Editing a nanobody against a DUF3168 domain-containing protein

The target, a DUF3168 domain-containing protein from Gammaproteobacteria: MLIRPIIQRLEESPVFKTVRFSRDVPELDSFKPNELPAVYLLPAMVRGGNDDGDLTPQQEVTQVYSFCVITAAPTNNGNDEPLAEALDDLRARLFGFQLGPEYAPFSIGDGDLFDFNTRVNAWVESYITRRTYRK

The starting nanobody, numbered sequentially along its chain: QVQLVESGGGLVQAGGSLRLSCAASGFTFPPLMMAWYRQAPGKEREWVAAILFFDDRTKYADSVKGRFTISRDNAKNTVYLQMNSLKPEDTAVYYCYVLAARKYWGQGTQVTVSA

All structures and effects described here are computed predictions, plausible but unverified by measurement.

1. Q: Do Ala101Arg and Arg102Lys, in the binder's CDR3, tend to improve or spoil predicted binding?
A: They tend to spoil it. Like alanine, Arg101 touches target Val64 and Ile128 and forms a backbone hydrogen bond with target Asp110, but it brings charge to a nonpolar patch. Lys102 only grazes Asp110, which arginine rested against. Either edit could be responsible.

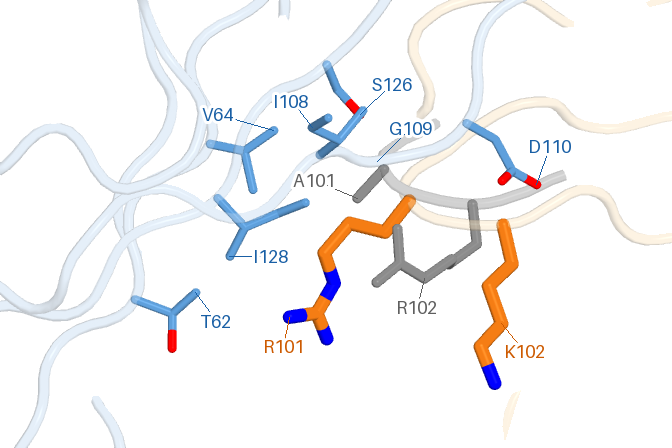
Ala101Arg and Arg102Lys near target Val64, Asp110 and Ile128, with old side chains gray, new ones orange and target residues blue. Here and below, any dashes link polar atoms that lie close in one sampled model; only those that persist from model to model count as bonds in the text.

2. Q: Is Pro30Glu, in CDR1, worth synthesizing for tighter binding?
A: Likely so, as predicted binding improves, and it becomes the current lead. Glutamate gives up most of proline's contact with target Met45. Elsewhere, binder Met33 reaches target Asp112 and binder Arg57 forms a salt bridge with target Asp115. Removing the rigid proline may let the binder settle differently.

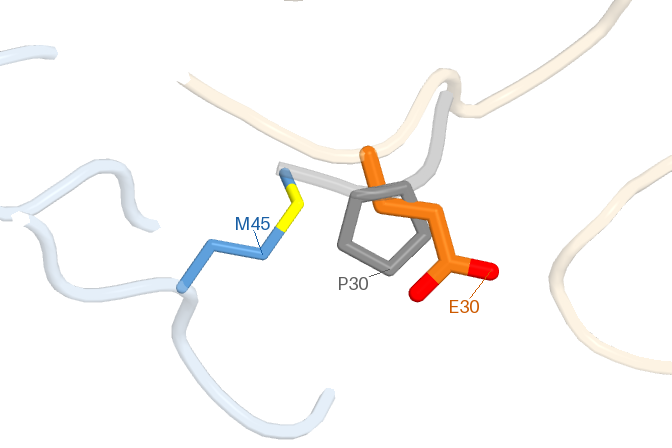
Pro30Glu beside target Met45.

3. Q: Is predicted binding gained or reduced with Phe54Ile, in CDR2?
A: Neither; it is about level, and the edit is not kept. Isoleucine retains target Arg23 and Leu42 but loses Asp24 and Val25, while binder Met33 leaves target Asp112. The ring's extra reach seems dispensable.

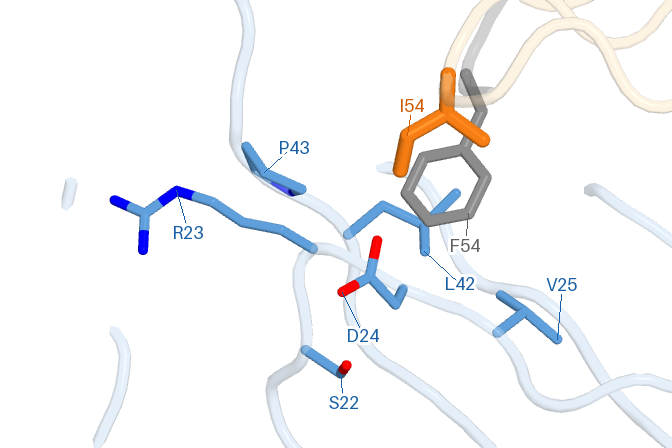
Phe54Ile with target Arg23, Asp24, Val25 and Leu42.

4. Q: What is the verdict on Phe29Trp in CDR1 plus Leu52Met in CDR2: tighter, looser or the same?
A: Tighter in the model, and both enter the current lead. Trp29 keeps target Thr62 and Val64 but loses Met45, Val46 and Arg47. Met52 keeps target Phe114 and adds Val124, though binder Arg57 loses its salt bridge. This candidate cannot apportion the credit.

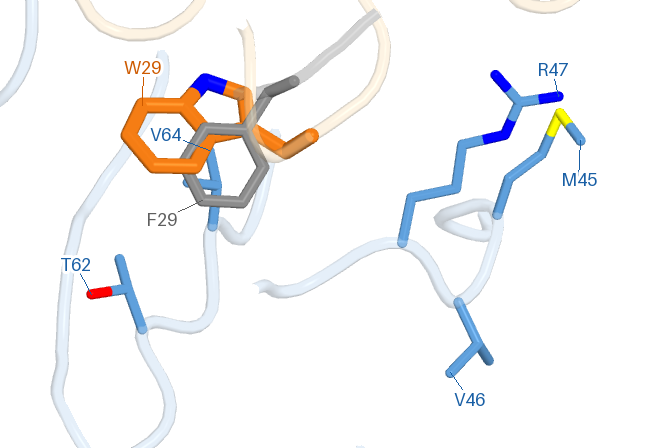
Phe29Trp with target Met45, Val46, Arg47, Thr62 and Val64.

5. Q: Does Leu99Val, in CDR3, tend to improve or spoil predicted binding?
A: It spoils it badly. Leucine lies against target Asp110 and Gly111, whereas the shorter valine merely brushes Asp112. New contacts elsewhere, including a hydrogen bond from binder Ala100's backbone to target Ser126, do not compensate. Reaching this strand probably takes leucine's length.

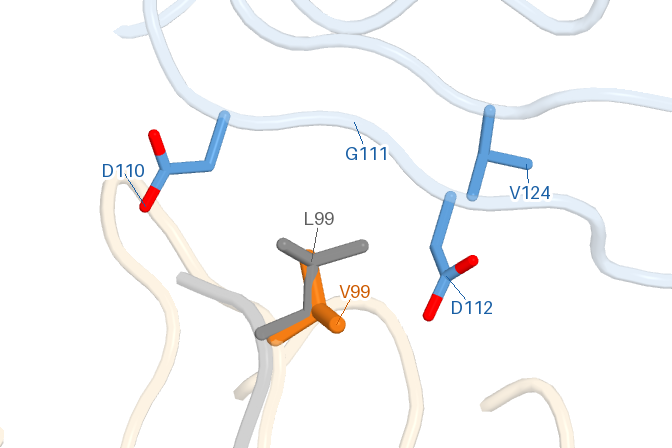
Leu99Val with target Asp110, Gly111 and Asp112.

6. Q: Is Lys103Tyr, in CDR3, worth synthesizing for tighter binding?
A: No, it is predicted to bind far worse. Lysine rests on target Asp110, bonds to it through its own backbone, and hydrogen-bonds to the backbone of target Gly111. With tyrosine the complex cannot be placed reliably, so its contacts are unknown. A slender, positive side chain plausibly suits this acidic stretch better.

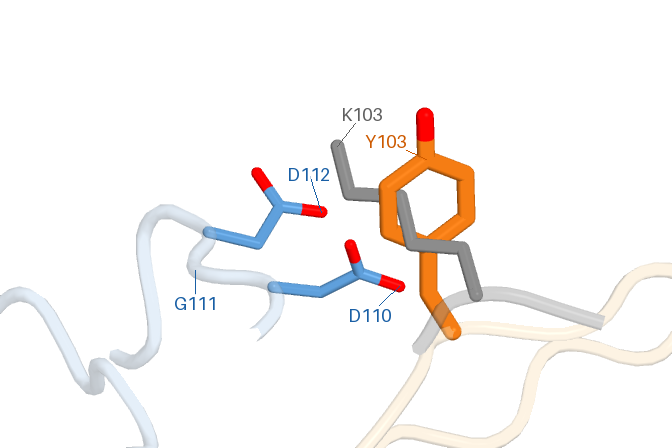
Lys103Tyr with target Asp110, Gly111 and Asp112.

7. Q: Is predicted binding gained or reduced with Met33Lys, in CDR1?
A: Reduced. Methionine touches target Asp112 and Phe114; lysine forms a salt bridge with Asp112 but lets go of Phe114. The charge pair apparently does not repay the lost nonpolar contact.

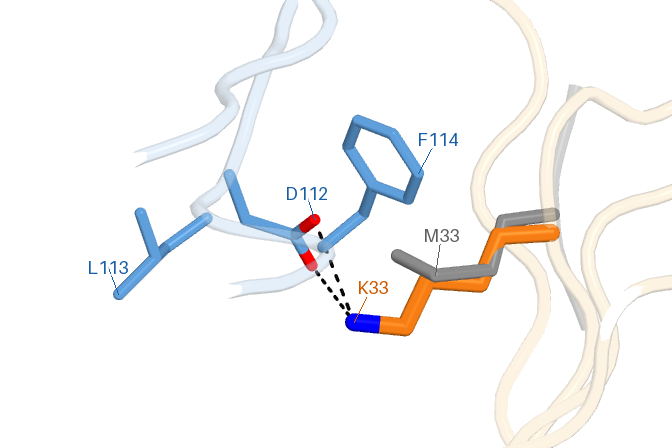
Met33Lys with target Asp112 and Phe114.

8. Q: What is the verdict on Ala101His: tighter, looser or the same?
A: Looser, by prediction. Histidine retains alanine's contacts with target Val64, Ile128 and Asp110, while binder Arg102 loses a hydrogen bond to the backbone of target Ile108. A bulky, polar ring may fit the nonpolar patch poorly.

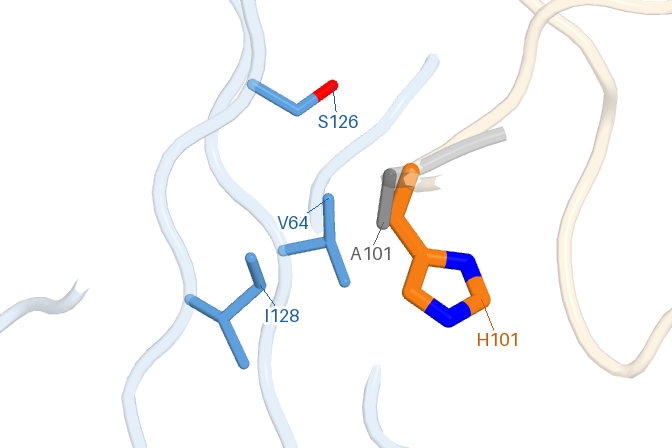
Ala101His with target Val64, Ser126 and Ile128.

9. Q: Does Thr28Gln, in CDR1, tend to improve or spoil predicted binding?
A: It seems to do neither, and the current lead stays. Threonine's backbone hydrogen bond with target Gly48 gives way to one with target Arg47, which glutamine also leans on. The exchange looks even.

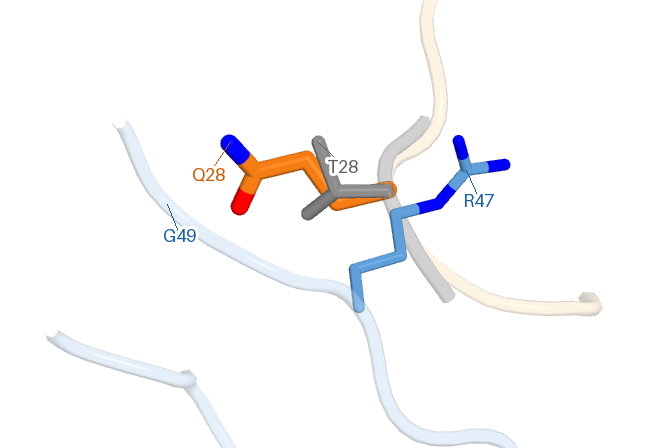
Thr28Gln near target Arg47 and Gly49.

10. Q: Is Ala101Asn worth synthesizing for tighter binding?
A: No, its predicted binding is much worse. Asparagine keeps target Ile128 and the backbone bond with Asp110 but loses Val64, and binder Arg102 again loses its bond to target Ile108. A polar amide is probably costly beside these hydrocarbon side chains.

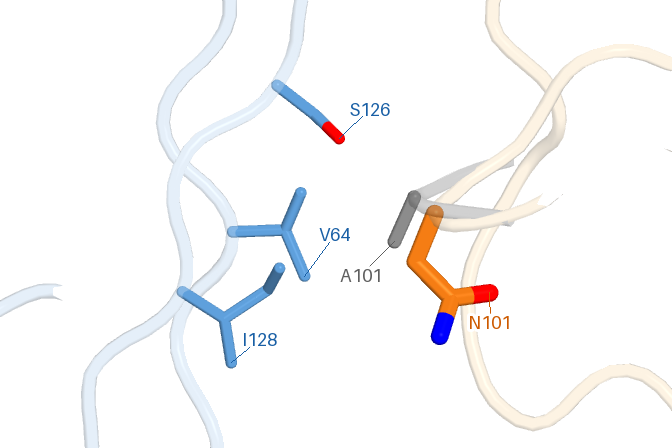
Ala101Asn with target Val64, Ser126 and Ile128.

11. Q: Is predicted binding gained or reduced with Lys59Tyr, in CDR2?
A: Greatly reduced. Tyrosine touches target Leu28, Phe114 and Asp115 but cannot make lysine's salt bridge with Asp115. Binder Arg102's bond to target Ile108 also goes. Charge seems more valuable here than wider contact.

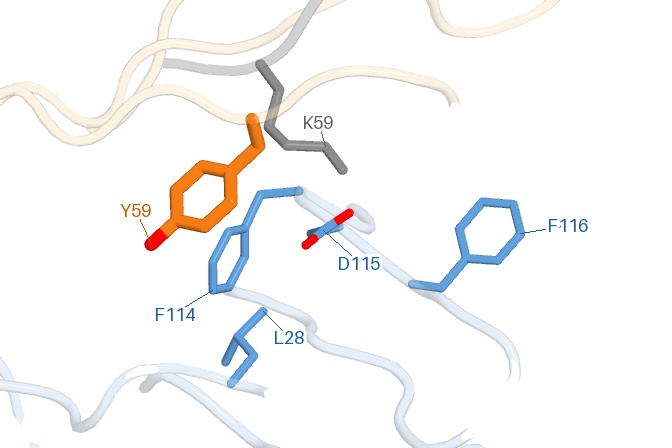
Lys59Tyr with target Leu28, Phe114 and Asp115.

12. Q: What is the verdict on Lys103Leu: tighter, looser or the same?
A: Much looser in the model. Leucine preserves both contacts with target Asp110 but loses the hydrogen bond to target Gly111's backbone. Together with the tyrosine result, this suggests that lysine's charged amino group matters.

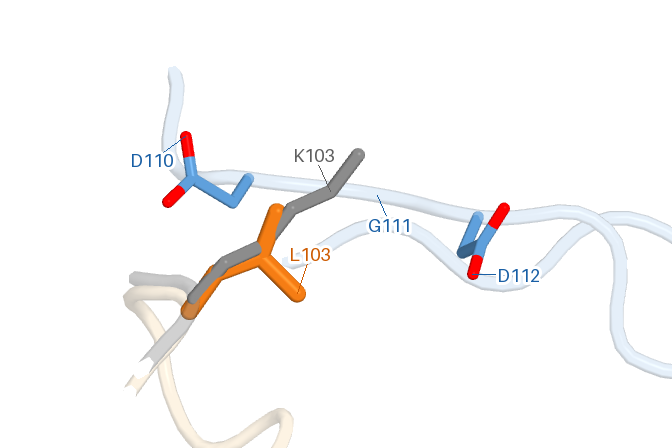
Lys103Leu with target Asp110, Gly111 and Asp112.

13. Q: Does Met33Phe tend to improve or spoil predicted binding?
A: It tends to spoil it. Phenylalanine keeps target Asp112 and Phe114 and adds Val124, so the contacts alone do not explain the decline. Since lysine also does worse, the site may prefer a side chain both flexible and uncharged.

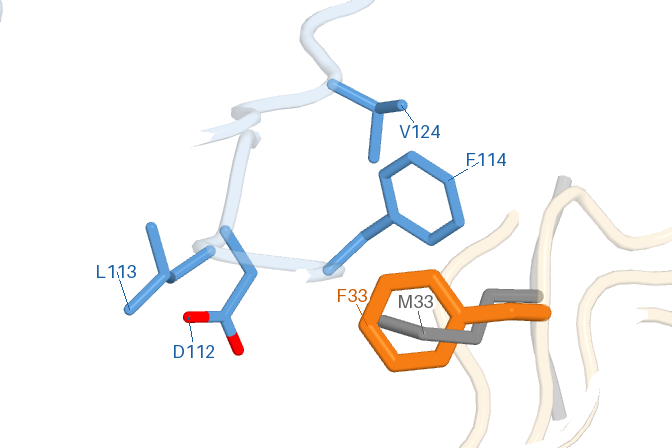
Met33Phe with target Asp112, Phe114 and Val124.

14. Q: Is Leu99Gly with Arg102Asn worth synthesizing for tighter binding?
A: No, far weaker binding is predicted, with no dependable binding pose. Glycine removes the side chain that covered target Asp110 and Gly111, and asparagine replaces the arginine bonded to target Ile108's backbone. The result agrees with Leu99Val, but either edit may contribute.

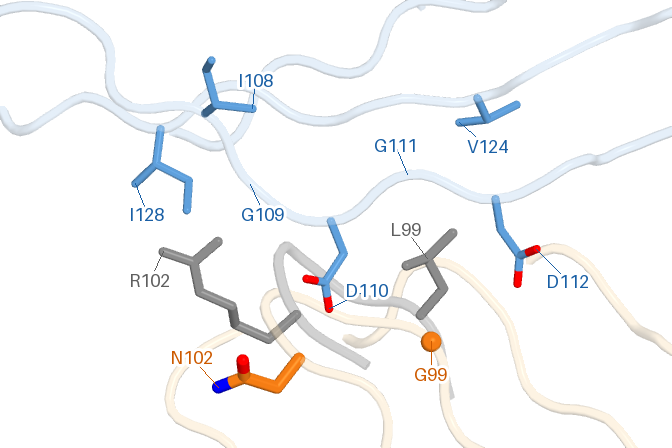
Leu99Gly and Arg102Asn with target Ile108, Asp110 and Gly111.

15. Q: Is predicted binding gained or reduced with Leu32Ile in CDR1 plus Met52Arg?
A: Reduced. Ile32 keeps target Ser66 and Val124 and adds Phe114. Arg52 keeps Phe114 but trades Val124 for a salt bridge with target Asp115. Binder Lys59 stops resting on Asp115, and binder Leu99 leaves target Gly111. Arginine may compete with Lys59, though neither edit is isolated.

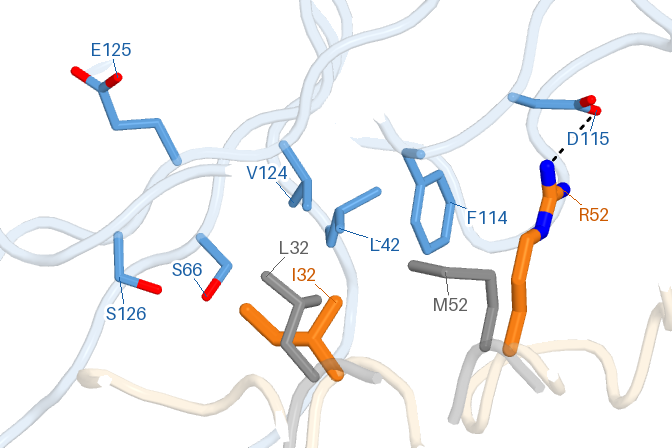
Leu32Ile and Met52Arg with target Ser66, Phe114, Asp115 and Val124.

16. Q: What is the verdict on Met52Leu: tighter, looser or the same?
A: Looser, by prediction. Restoring leucine keeps target Phe114 but loses Val124, and a new contact between binder Lys103 and target Asp112 does not make up for it. With Trp29 unchanged, this shows that Met52 contributes, perhaps through its longer, unbranched chain.

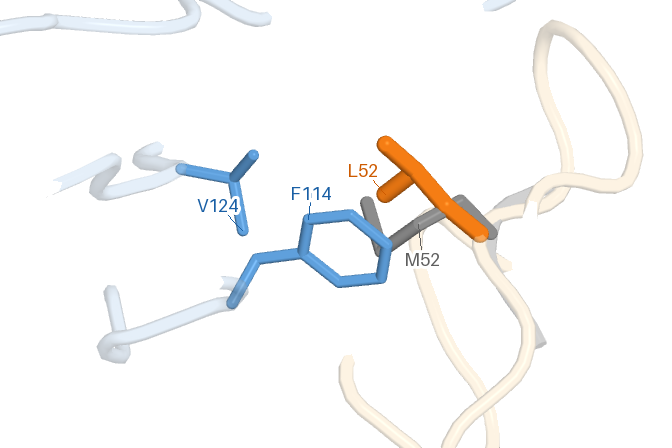
Met52Leu with target Phe114 and Val124.

17. Q: Does Ala101Val tend to improve or spoil predicted binding?
A: It tends to improve it, and this becomes the current lead. Valine keeps target Val64, Ile128 and the backbone bond with Asp110, probably filling the patch better without adding polarity. Binder Trp29, Trp47 and Phe54 gain target Val46, Phe116 and Cys68, respectively. Binder Arg102's bond to target Ile108 disappears here too, so that bond seems inessential.

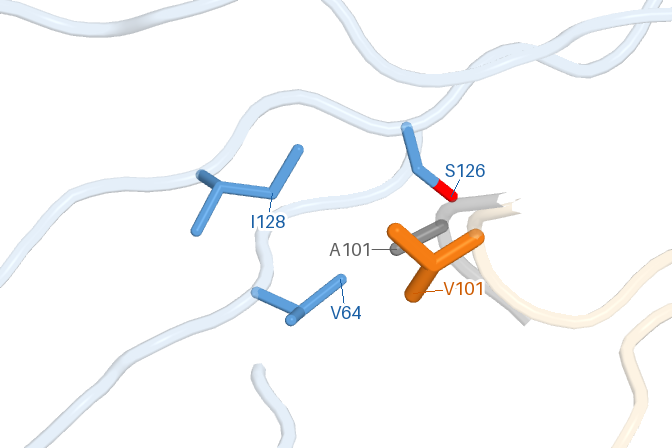
Ala101Val with target Val64, Ser126 and Ile128.

18. Q: Is Arg57Gln in CDR2 with Tyr97Asn in CDR3 worth synthesizing for tighter binding?
A: Probably not; predicted binding looks unchanged, and neither is kept. Gln57 retains the hydrogen bond to target Val25's backbone but swaps the Asp115 salt bridge for contact with Phe114. Asn97 hydrogen-bonds to target Asp112, as tyrosine does. Binder Met33 and Tyr37 gain contacts while Leu32 and Phe54 lose some, so effects may cancel.

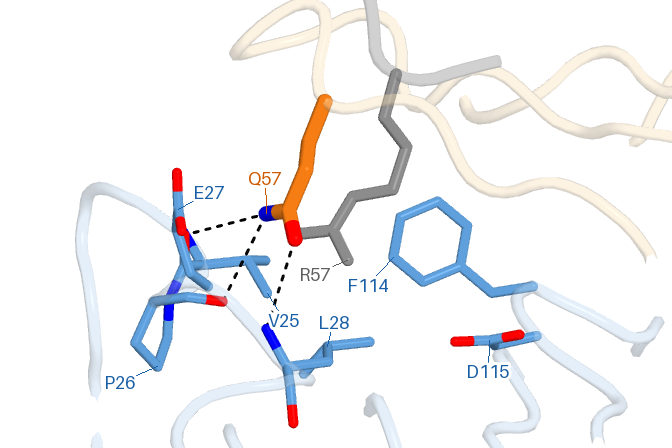
Arg57Gln with target Val25, Phe114 and Asp115.

The best design carries Phe29Trp, Pro30Glu, Leu52Met and Ala101Val, and is predicted to bind far better than the start, with a confidently modelled interface: QVQLVESGGGLVQAGGSLRLSCAASGFTWEPLMMAWYRQAPGKEREWVAAIMFFDDRTKYADSVKGRFTISRDNAKNTVYLQMNSLKPEDTAVYYCYVLAVRKYWGQGTQVTVSA

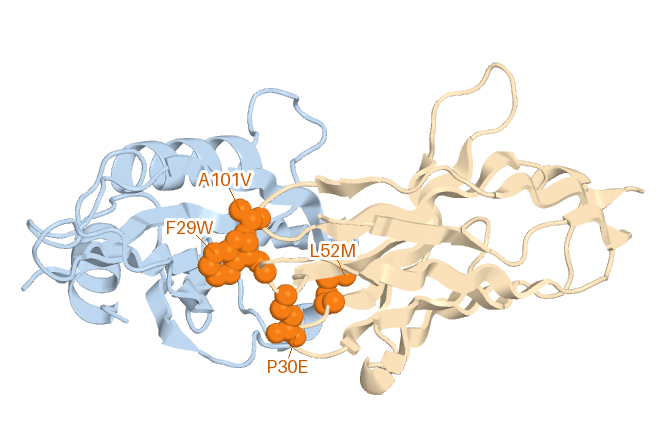
The final complex, with the target pale blue, the binder pale orange and side chains that differ from the start as orange spheres.

The predictions favor a binder whose CDR3 follows the target strand from Asp110 to Asp112. Binder Leu99 covers Asp110 and Gly111, Lys103 hydrogen-bonds to both, and position 101 needs a compact nonpolar side chain, best valine among those tried, against target Val64 and Ile128.

Around target Phe114, they favor flexible methionines at binder positions 33 and 52. They also favor lysine at 59, which pairs with target Asp115 in earlier leads and bonds to Phe116's backbone in the final model. Binder Trp29 finally spans target Met45 to Arg47, Thr62 and Val64, though its own benefit is not isolated, and glutamate outperforms proline at 30. Binder positions 28 and 54, and 57 and 97 as a pair, tolerate the replacements tried.

The changes to avoid, by these predictions, are shortening Leu99, removing the charge of Lys59 or Lys103, putting polar or bulky groups at 101, and placing a charge or ring at 33. An added salt bridge or contact does not by itself improve predicted binding.